The starting design is an antibody Fv that sits against a helix-and-loop patch of a transcriptional regulator from Verrucomicrobiae, possibly a single domain of that protein.

Target sequence: MNLEELGQALRHRRKVAKITQADLADLSGLSVHTLSDLESGKGNPTFEVLAKLCASMGLDIQLVPRAPGAELNE

Starting design: VH: EVQLVESGGGLVQPGGSLRLSCAASGFTFSEYQIHWVRQAPGKGLEWVASIIILLGYTYYADSVKGRFTISADTSKNTAYLQMNSLRAEDTAVYYCARAELDEEDDNIRYFGYWGQGTLVTVSS VL: DIQMTQSPSSLSASVGDRVTITCRASQSIGNALAWYQQKPGKAPKLLIYSASTLQSGVPSRFSGSRSGTDFTLTISSLQPEDFATYYCQQSYLSPRTITFGQGTKVEIK

Predicted starting complex, target first:
């Protein structure tokens, strides 16, 4: 996952929750500018910023092992 | 079709309590915001409270903060307004409404669907 | 807080008249303004959202416009069913800043 894909996933979650960027800024303690940058893939958030944002949207951050040999099957 | 139906209004003495219900149908309840808007007799509309159902966040007008609690039960597709320490100035018809977001501007919100309202009268 | 100043508070008009109602925001709200119609004993009904977009099923005689912080609802030819109270509403930038204008009652002359 790269920053563009992360930003799209964050935006998708927000749209499913039916909240504005301003609502999410208020809930997360981040600025609207920071959220706009993150959703567009232009931001490089710290882990603390990402964790705060995900918590505000009811998301967990997980490390998922890759399947052995998945690259060989593509 | 989207429907919202309020219930639980009635006559109550000052200092009393009531719980209003807003039963929802015709849409995915957990994906929306529910708002309460009230109207005193012969007066205009006043926003009271809102809930972001998916995330559980709640907001209140200053006039009701600390006395009213908005909640939702997704298993029943119902929002609630618990009203405590009621005052004469809380006398109003209470509407529930579903907030809509504009698809092009994420910061525009409006109320596309309203219930019929339920009357709360606070009188000695 | 954003204040919405709605005018006039009431007006008398005849069927067929052109009616205009205005709301002024105390600061810029972009297009974040909606108009509602309310008849006695009924819930408000959405007419216009995003300043000028007509809600589905609303007659085309209703229109909305914006000039800066001034917003106008126009009824081009008033019909008998249009005698009602009209409210503007904004919710720009926060769920905690939802405010309505005080209303405009449109009465038969």
């Amino acid at each position: 996952m790269n920053l563009e894909e992360l930003g799209q996933a964050l935006r998708h979650r927000r749209k499913v929750a039916k909240i504005t960027q301003a609502d999410l800024a208020d809930l997360s303690g981040l600025s609207v500018h920071t959220l706009s940058d993150l959703e567009s893939g232009k931001g490089n958030p710290t882990f603390e910023v990402l964790a705060k944002l995900c918590a505000s949207m009811g998301l967990d951050i997980q490390l998922v092992p890759r399947a052995p040999g998945a690259e060989l099957n593509e | 079709e989207v429907q919202l139906v309020e219930s639980g209004g009635g006559l109550v003495q000052p200092g009393g309590s009531l719980r209003l219900s807003c039963a929802a149908s015709g849409f995915t309840f957990s994906e929306y915001q529910i708002h309460w808007v009230r109207q005193a007799p012969g007066k205009g509309l006043e926003w009271v409270a809102s809930i972001i159902i998916l995330l559980g966040y709640t907001y209140y007008a200053d006039s009701v903060k600390g006395r009213f609690t908005i909640s939702a039960d997704t298993s029943k597709n119902t929002a609630y307004l618990q009203m405590n320490s009621l005052r004469a100035e809380d006398t109003a018809v209470y509407y529930c409404a579903r907030a809509e977001l504009d698809e092009e501007d994420d910061n525009i919100r409006y109320f596309g669907y309203w219930g019929q309202g339920t009357l709360v009268t606070v009188s000695s | 807080d954003i204040q919405m100043t709605q005018s006039p508070s009431s007006l008398s008009a005849s069927v067929g008249d052109r009616v205009t109602i205005t709301c002024r925001a105390s600061q810029s709200i972009g297009n974040a303004l909606a108009w509602y119609q309310q008849k006695p004993g009924k819930a408000p009904k959405l007419l216009i959202y995003s300043a000028s977009t007509l809600q589905s099923g609303v007659p085309s005689r209703f229109s909305g416009s914006r000039s800066g912080t001034d917003f106008t609802l126009t009824i081009s030819s008033l019909q008998p069913e249009d005698f009602a109270t009209y409210y503007c509403q904004q919710s720009y930038l926060s769920p905690r800043t939802i405010t309505f204008g005080q209303g405009t009652k449109v009465e038969i002359k």

Residues are numbered sequentially along each chain. All structures and binding effects described here are computed, not measured.

Heavy-chain Tyr32, Gln33, Ile52 and Leu101 gather around the target's Lys18–Ile19 loop. Heavy-chain Leu54, Leu55 and Tyr57 cover a largely nonpolar surface that includes target Val16, Ala17, Leu27 and Met57. Salt bridges join heavy-chain Asp106 to target Arg11 and Arg14, heavy-chain Arg109 to target Asp23, and light-chain Arg96 to target Asp26. This is our first working design, and each variant is built on and compared with the working design of the moment.

How would binding shift with threonine in place of heavy-chain Leu55, glutamate in place of Asp106 and serine in place of Asn107?

Result: It would likely weaken sharply. Leu55 packs against target Ala17 and Met57, Asp106 pairs with two target arginines, and Asn107 only grazes the target. Threonine offers less nonpolar surface and glutamate moves the charge outward, but the variant cannot be placed reliably, and we cannot separate the three effects.

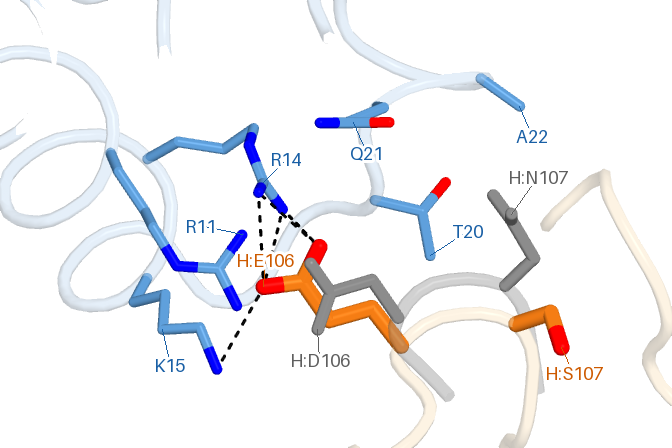
Heavy-chain Asp106 to glutamate and Asn107 to serine near target Arg11, Arg14 and Gln21, with old side chains gray, new ones orange and target residues blue. Each close-up shows one of several predicted models, with close polar atoms joined by dashes; the text follows the consensus of the predictions, so the two can differ.

Weaker or stronger: phenylalanine in place of heavy-chain Glu31, with tryptophan in place of light-chain Leu93?

Result: Much weaker, by prediction. Both original residues sit at the rim, Glu31 brushing target Val16 to Lys18 and Leu93 brushing target Ala22. Large rings might crowd these edges, though no dependable pose emerges to show it.

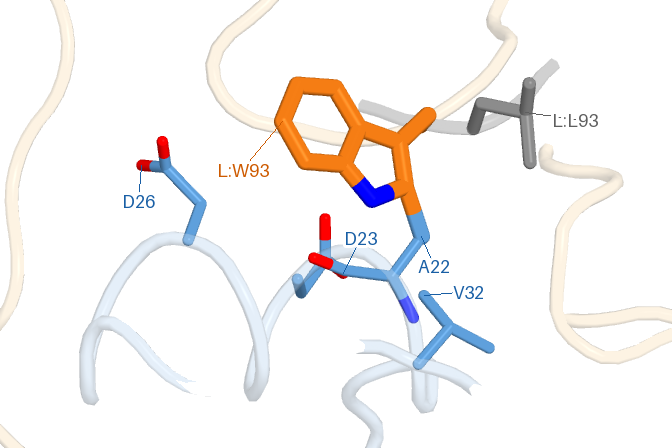
Light-chain Leu93 to tryptophan, beside target Ala22, Asp23 and Asp26.

Is histidine in place of heavy-chain Asp106 worth having?

Result: Probably not; binding is predicted to fall. A mostly neutral ring cannot reproduce aspartate's salt bridges to target Arg11 and Arg14, and may fit poorly beside them. The new arrangement is uncertain.

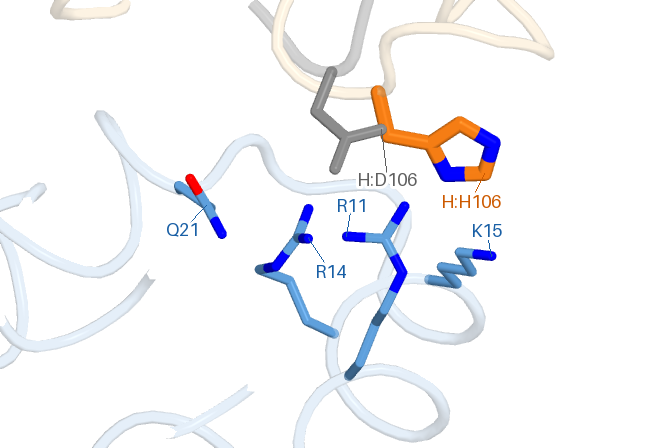
Heavy-chain Asp106 to histidine, with target Arg11, Arg14 and Lys15.

What happens with tryptophan in place of light-chain Ser94 and asparagine in place of Arg96?

Result: Binding would likely weaken. Ser94 lies lightly against target Ala22 and Asp23, while Arg96 pairs with target Asp26. Added bulk or lost charge could be responsible, and the model settles on no clear pose.

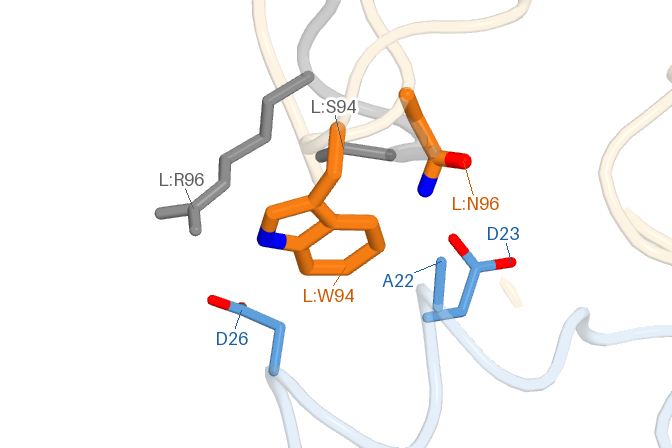
Light-chain Ser94 to tryptophan and Arg96 to asparagine, near target Ala22, Asp23 and Asp26.

Stronger or weaker: asparagine in place of heavy-chain Glu31, with tyrosine in place of Leu55?

Result: Far weaker, the prediction says. The rim loses a charge, and a long ring replaces the leucine lying on target Ala17 and Met57. That ring may not fit, but without a trustworthy pose this is conjecture.

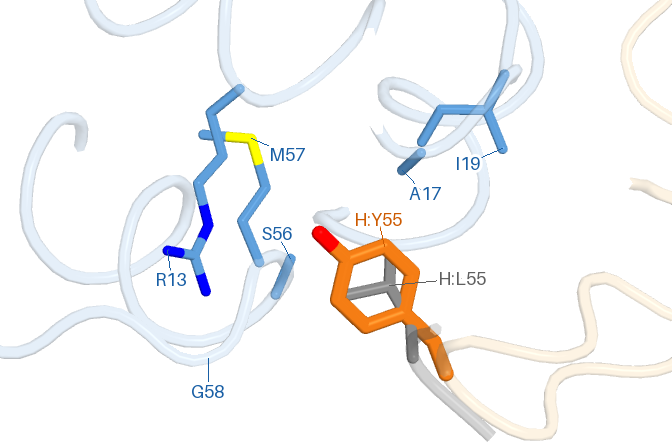
Heavy-chain Leu55 to tyrosine, with target Ala17, Ile19 and Met57.

Would it pay to put aspartate in place of heavy-chain Glu31 and glycine in place of Arg109?

Result: Probably not, as a drop in binding is expected. Aspartate keeps the rim's charge, whereas glycine removes the side chain that pairs with target Asp23. That loss is the likelier cause, although the variant's contacts remain unresolved.

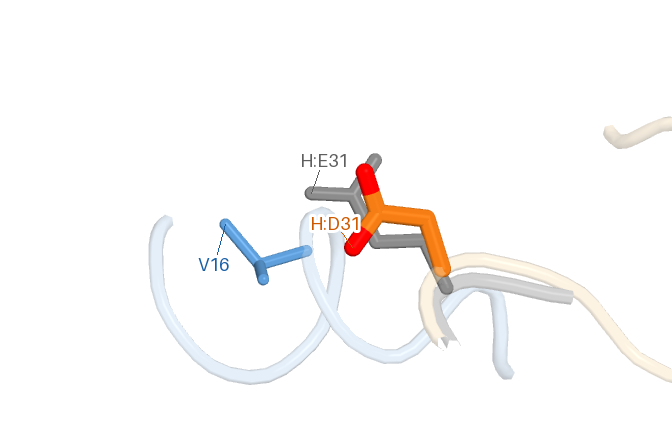
Heavy-chain Glu31 to aspartate, beside target Val16.

How would binding respond to lysine in place of heavy-chain Tyr57 and glycine in place of Asp106?

Result: It would probably not shift. Lysine still packs on target Leu27 but loses tyrosine's contacts with target Ser56. Glycine trades the salt bridges for a backbone hydrogen bond to target Arg14. Heavy-chain Leu54 lets go of target Val16, while heavy-chain Tyr59 and Glu103 gain hydrogen bonds to target Asp26 and Lys15, respectively, perhaps compensating. So the Asp106 bridges seem dispensable here, and histidine's trouble may involve its shape too.

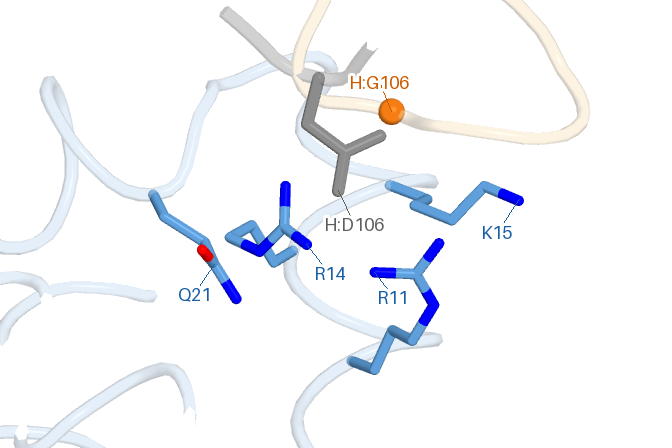
Heavy-chain Asp106 to glycine, with target Arg11, Arg14 and Lys15.

Weaker or stronger: alanine in place of heavy-chain Glu31, with asparagine in place of Tyr32?

Result: Weaker, as modelled. Glu31 makes only glancing contact, but Tyr32 rests on target Lys18. An aromatic face suits lysine's long hydrocarbon stem, and asparagine probably covers it less well, though no firm pose confirms this.

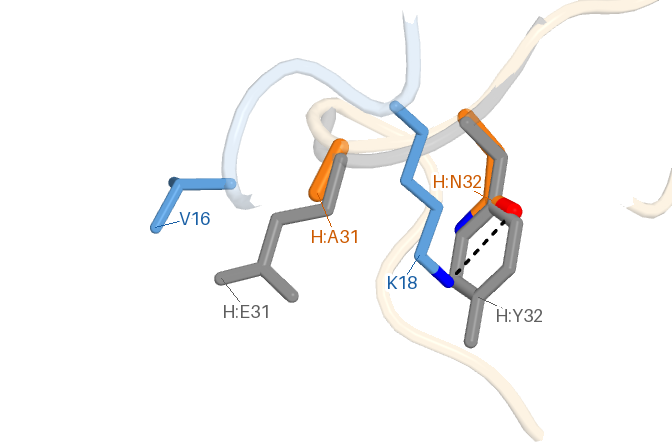
Heavy-chain Glu31 to alanine and Tyr32 to asparagine, near target Val16 and Lys18.

Consider glycine in place of heavy-chain Gln33 and valine in place of Leu55. Are they worth it?

Result: Not for binding; no real change is expected. Glycine gives up the hydrogen bond to the backbone of target Lys18. Valine loses target Ala17 but keeps Met57, so a smaller nonpolar side chain can apparently serve here.

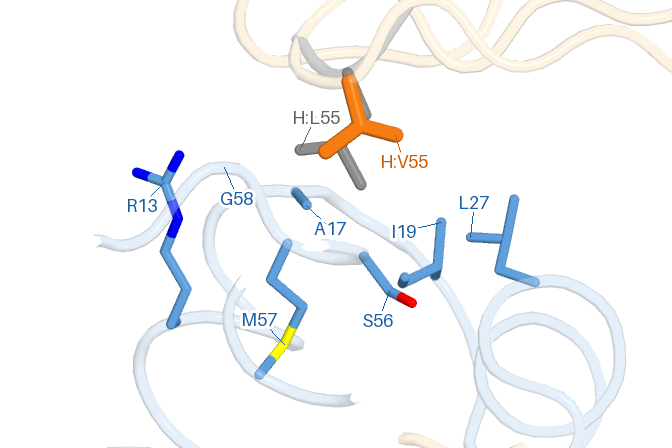
Heavy-chain Leu55 to valine, with target Ala17 and Met57.

Where does binding go with alanine in place of heavy-chain Tyr57, aspartate in place of heavy-chain Asn107 and asparagine in place of light-chain Arg96?

Result: It would likely weaken. Alanine lacks the reach with which tyrosine or lysine meets target Leu27. The bridge to target Asp26 also goes, and a negative charge appears near target Thr20 to Ala22. The pose is too uncertain to apportion blame.

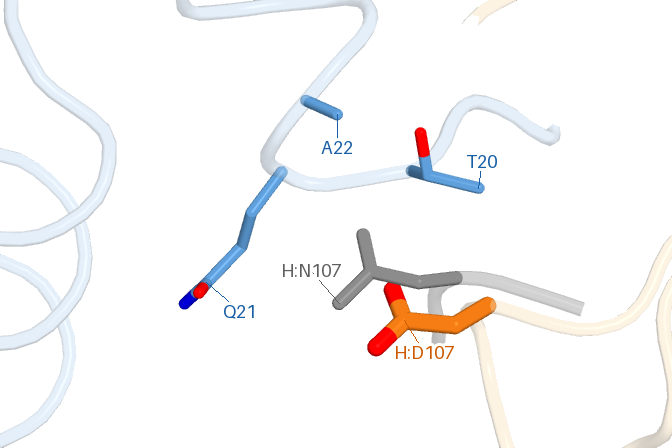
Heavy-chain Asn107 to aspartate, beside target Thr20, Gln21 and Ala22.

Stronger or weaker: tyrosine in place of heavy-chain Phe111, with phenylalanine in place of light-chain Leu93?

Result: Stronger, by prediction, and both substitutions enter the working design. Heavy-chain position 111 has no lasting target contact either way, and light-chain position 93 still just brushes target Ala22. The contacts do not explain the gain.

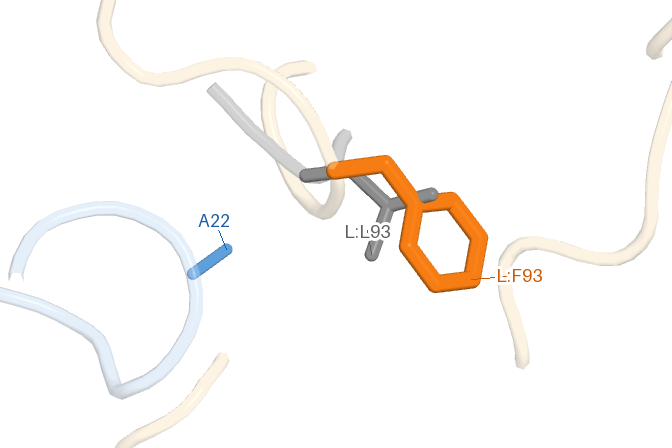
Light-chain Leu93 to phenylalanine, beside target Ala22.

Is it worth putting aspartate in place of heavy-chain Glu31 and leucine in place of light-chain Tyr92?

Result: Not for binding, which is predicted to stay about level, so we keep neither. Both positions remain peripheral, the first near target Val16 and Lys18, the second near target Thr20 and Ala22. Tolerance of aspartate here adds to the suspicion that losing heavy-chain Arg109 caused the earlier drop.

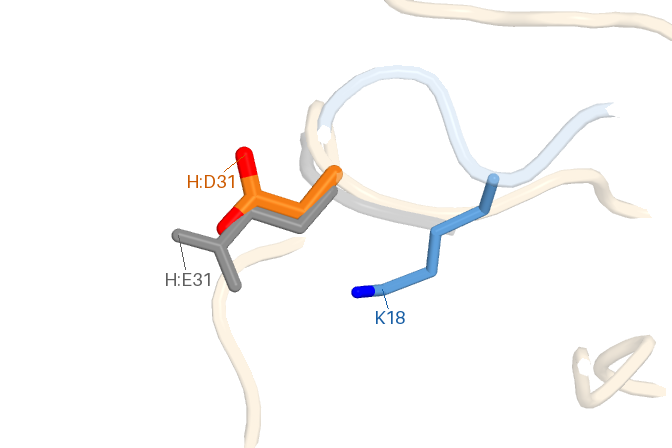
Heavy-chain Glu31 to aspartate, beside target Lys18.

How would binding shift with leucine in place of heavy-chain Ala99?

Result: It would probably strengthen, and the leucine is carried forward. Alanine has no steady contact, and leucine only just reaches target Lys18. Yet heavy-chain Glu31 now packs on target Val16 and hydrogen-bonds through its backbone to Lys18, while heavy-chain Leu54 gains target Arg13. The extra bulk may help by seating the neighboring loops.

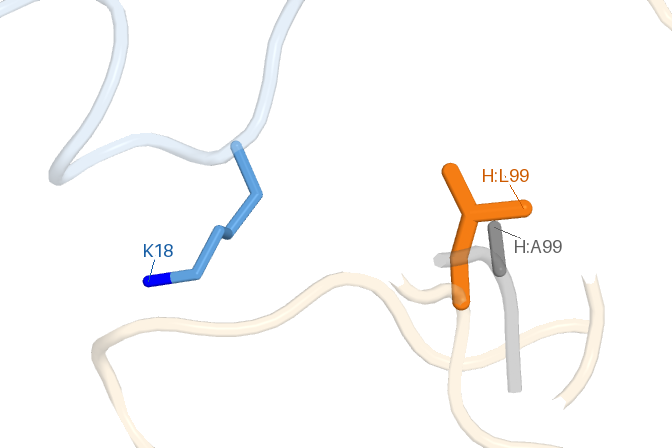
Heavy-chain Ala99 to leucine, beside target Lys18.

Weaker or stronger: glutamine in place of heavy-chain Arg109, glycine in place of light-chain Phe93 and proline in place of light-chain Arg96?

Result: Stronger in the model, and all three are kept. Glutamine retains arginine's packing on target Thr20, turns the Asp23 salt bridge into a hydrogen bond, and adds another to the backbone of target Lys18. Its amide can both donate and accept, which suits this polar site. Glycine skims target Ala22 and Asp23, and proline abandons the bridge to target Asp26. We cannot credit any one substitution, but neither arginine is essential in this combination.

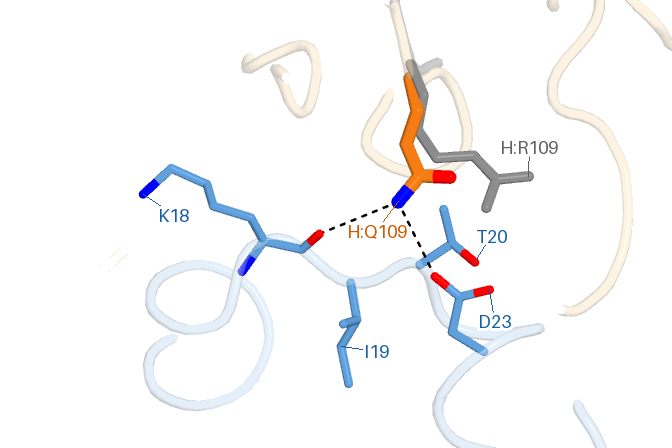
Heavy-chain Arg109 to glutamine, with target Lys18, Thr20 and Asp23.

Would leucine in place of heavy-chain Glu31 and isoleucine in place of Leu55 be worthwhile?

Result: Probably not; binding is predicted to fall steeply. The pose shifts. Position 31 exchanges target Val16 and Lys18 for Ala17, and position 55 moves from target Ala17 and Met57 to Ile19 and Leu27. Heavy-chain Leu54 leaves target Arg13 and Val16 for Met57, heavy-chain Tyr57 swaps its bond to target Ser56 for one to Asp26, and heavy-chain Ile52 meets target Asp23. The new contacts apparently fail to make up for the old fit.

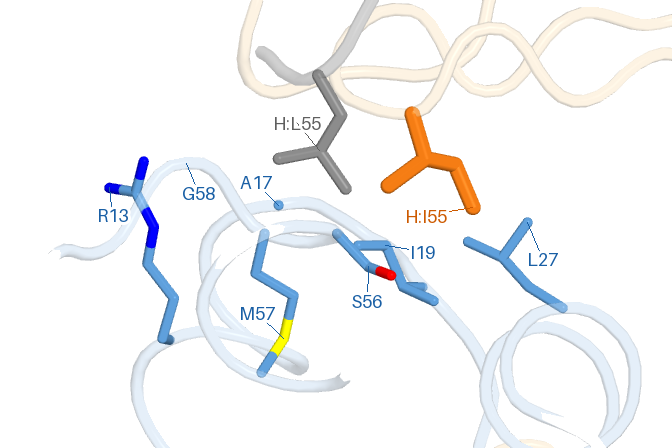
Heavy-chain Leu55 to isoleucine, with target Ala17, Ile19, Leu27 and Met57.

What happens with phenylalanine in place of heavy-chain Tyr59 and arginine in place of light-chain Ala32?

Result: Binding would probably strengthen, and both are adopted. Either ring merely grazes target Leu27, and light-chain position 32 stays out of steady contact. The effect looks indirect: heavy-chain Glu103 gains a backbone hydrogen bond to target Lys15, and light-chain Ser94 gains hydrogen bonds to target Asp23 and Asp26.

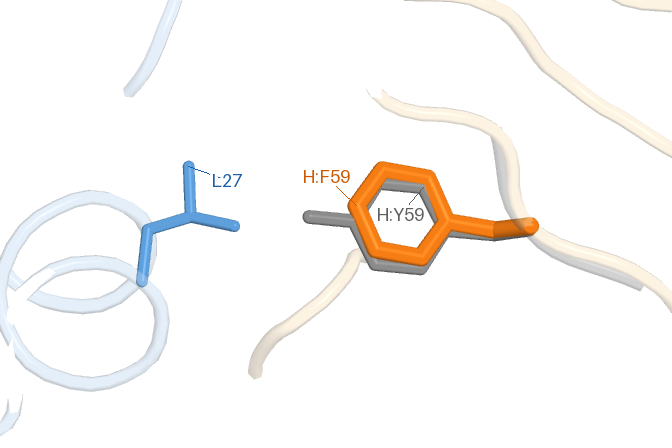
Heavy-chain Tyr59 to phenylalanine, beside target Leu27.

This last working design is the best overall, with a confidently modelled interface and predicted binding far better than the start's. It carries heavy-chain Phe59, Leu99, Gln109 and Tyr111, and light-chain Arg32, Gly93 and Pro96.

Final design: VH: EVQLVESGGGLVQPGGSLRLSCAASGFTFSEYQIHWVRQAPGKGLEWVASIIILLGYTFYADSVKGRFTISADTSKNTAYLQMNSLRAEDTAVYYCARLELDEEDDNIQYYGYWGQGTLVTVSS VL: DIQMTQSPSSLSASVGDRVTITCRASQSIGNRLAWYQQKPGKAPKLLIYSASTLQSGVPSRFSGSRSGTDFTLTISSLQPEDFATYYCQQSYGSPPTITFGQGTKVEIK

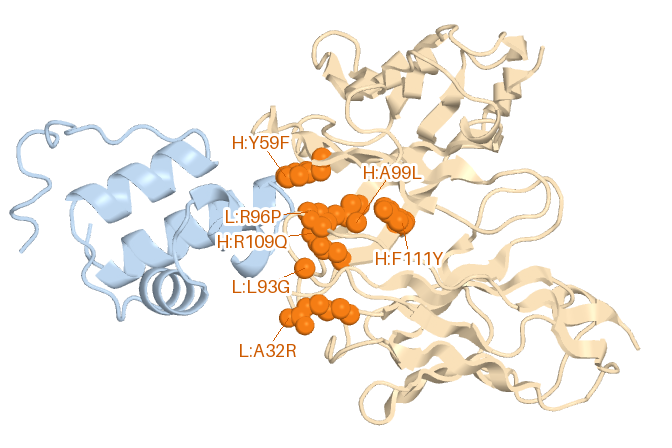
The final complex, with the target pale blue, the binder pale orange and side chains that differ from the start as orange spheres.

So what does this target want? The predictions favor enclosing its Lys18–Ile19 loop with aromatic and aliphatic side chains, as heavy-chain Tyr32, Ile52 and Leu101 do, with leucine nearby at heavy-chain 99. They favor nonpolar side chains at heavy-chain 54 and 55 over target Val16, Ala17 and Met57, and enough length at heavy-chain 57 to reach target Leu27. Acidic heavy-chain Glu103 and Asp106 complement target Lys15, Arg11 and Arg14. Around target Asp23 and Asp26, neutral hydrogen-bonding residues serve well, namely heavy-chain Gln109 and light-chain Ser94.

The predictions argue against histidine at heavy-chain 106. More tentatively, because these changes come only in combinations, they discourage removing the acid at heavy-chain 31, losing the ring at heavy-chain 32, reducing heavy-chain 109 to glycine, putting threonine, tyrosine or isoleucine at heavy-chain 55, and placing tryptophan at light-chain 93 or 94.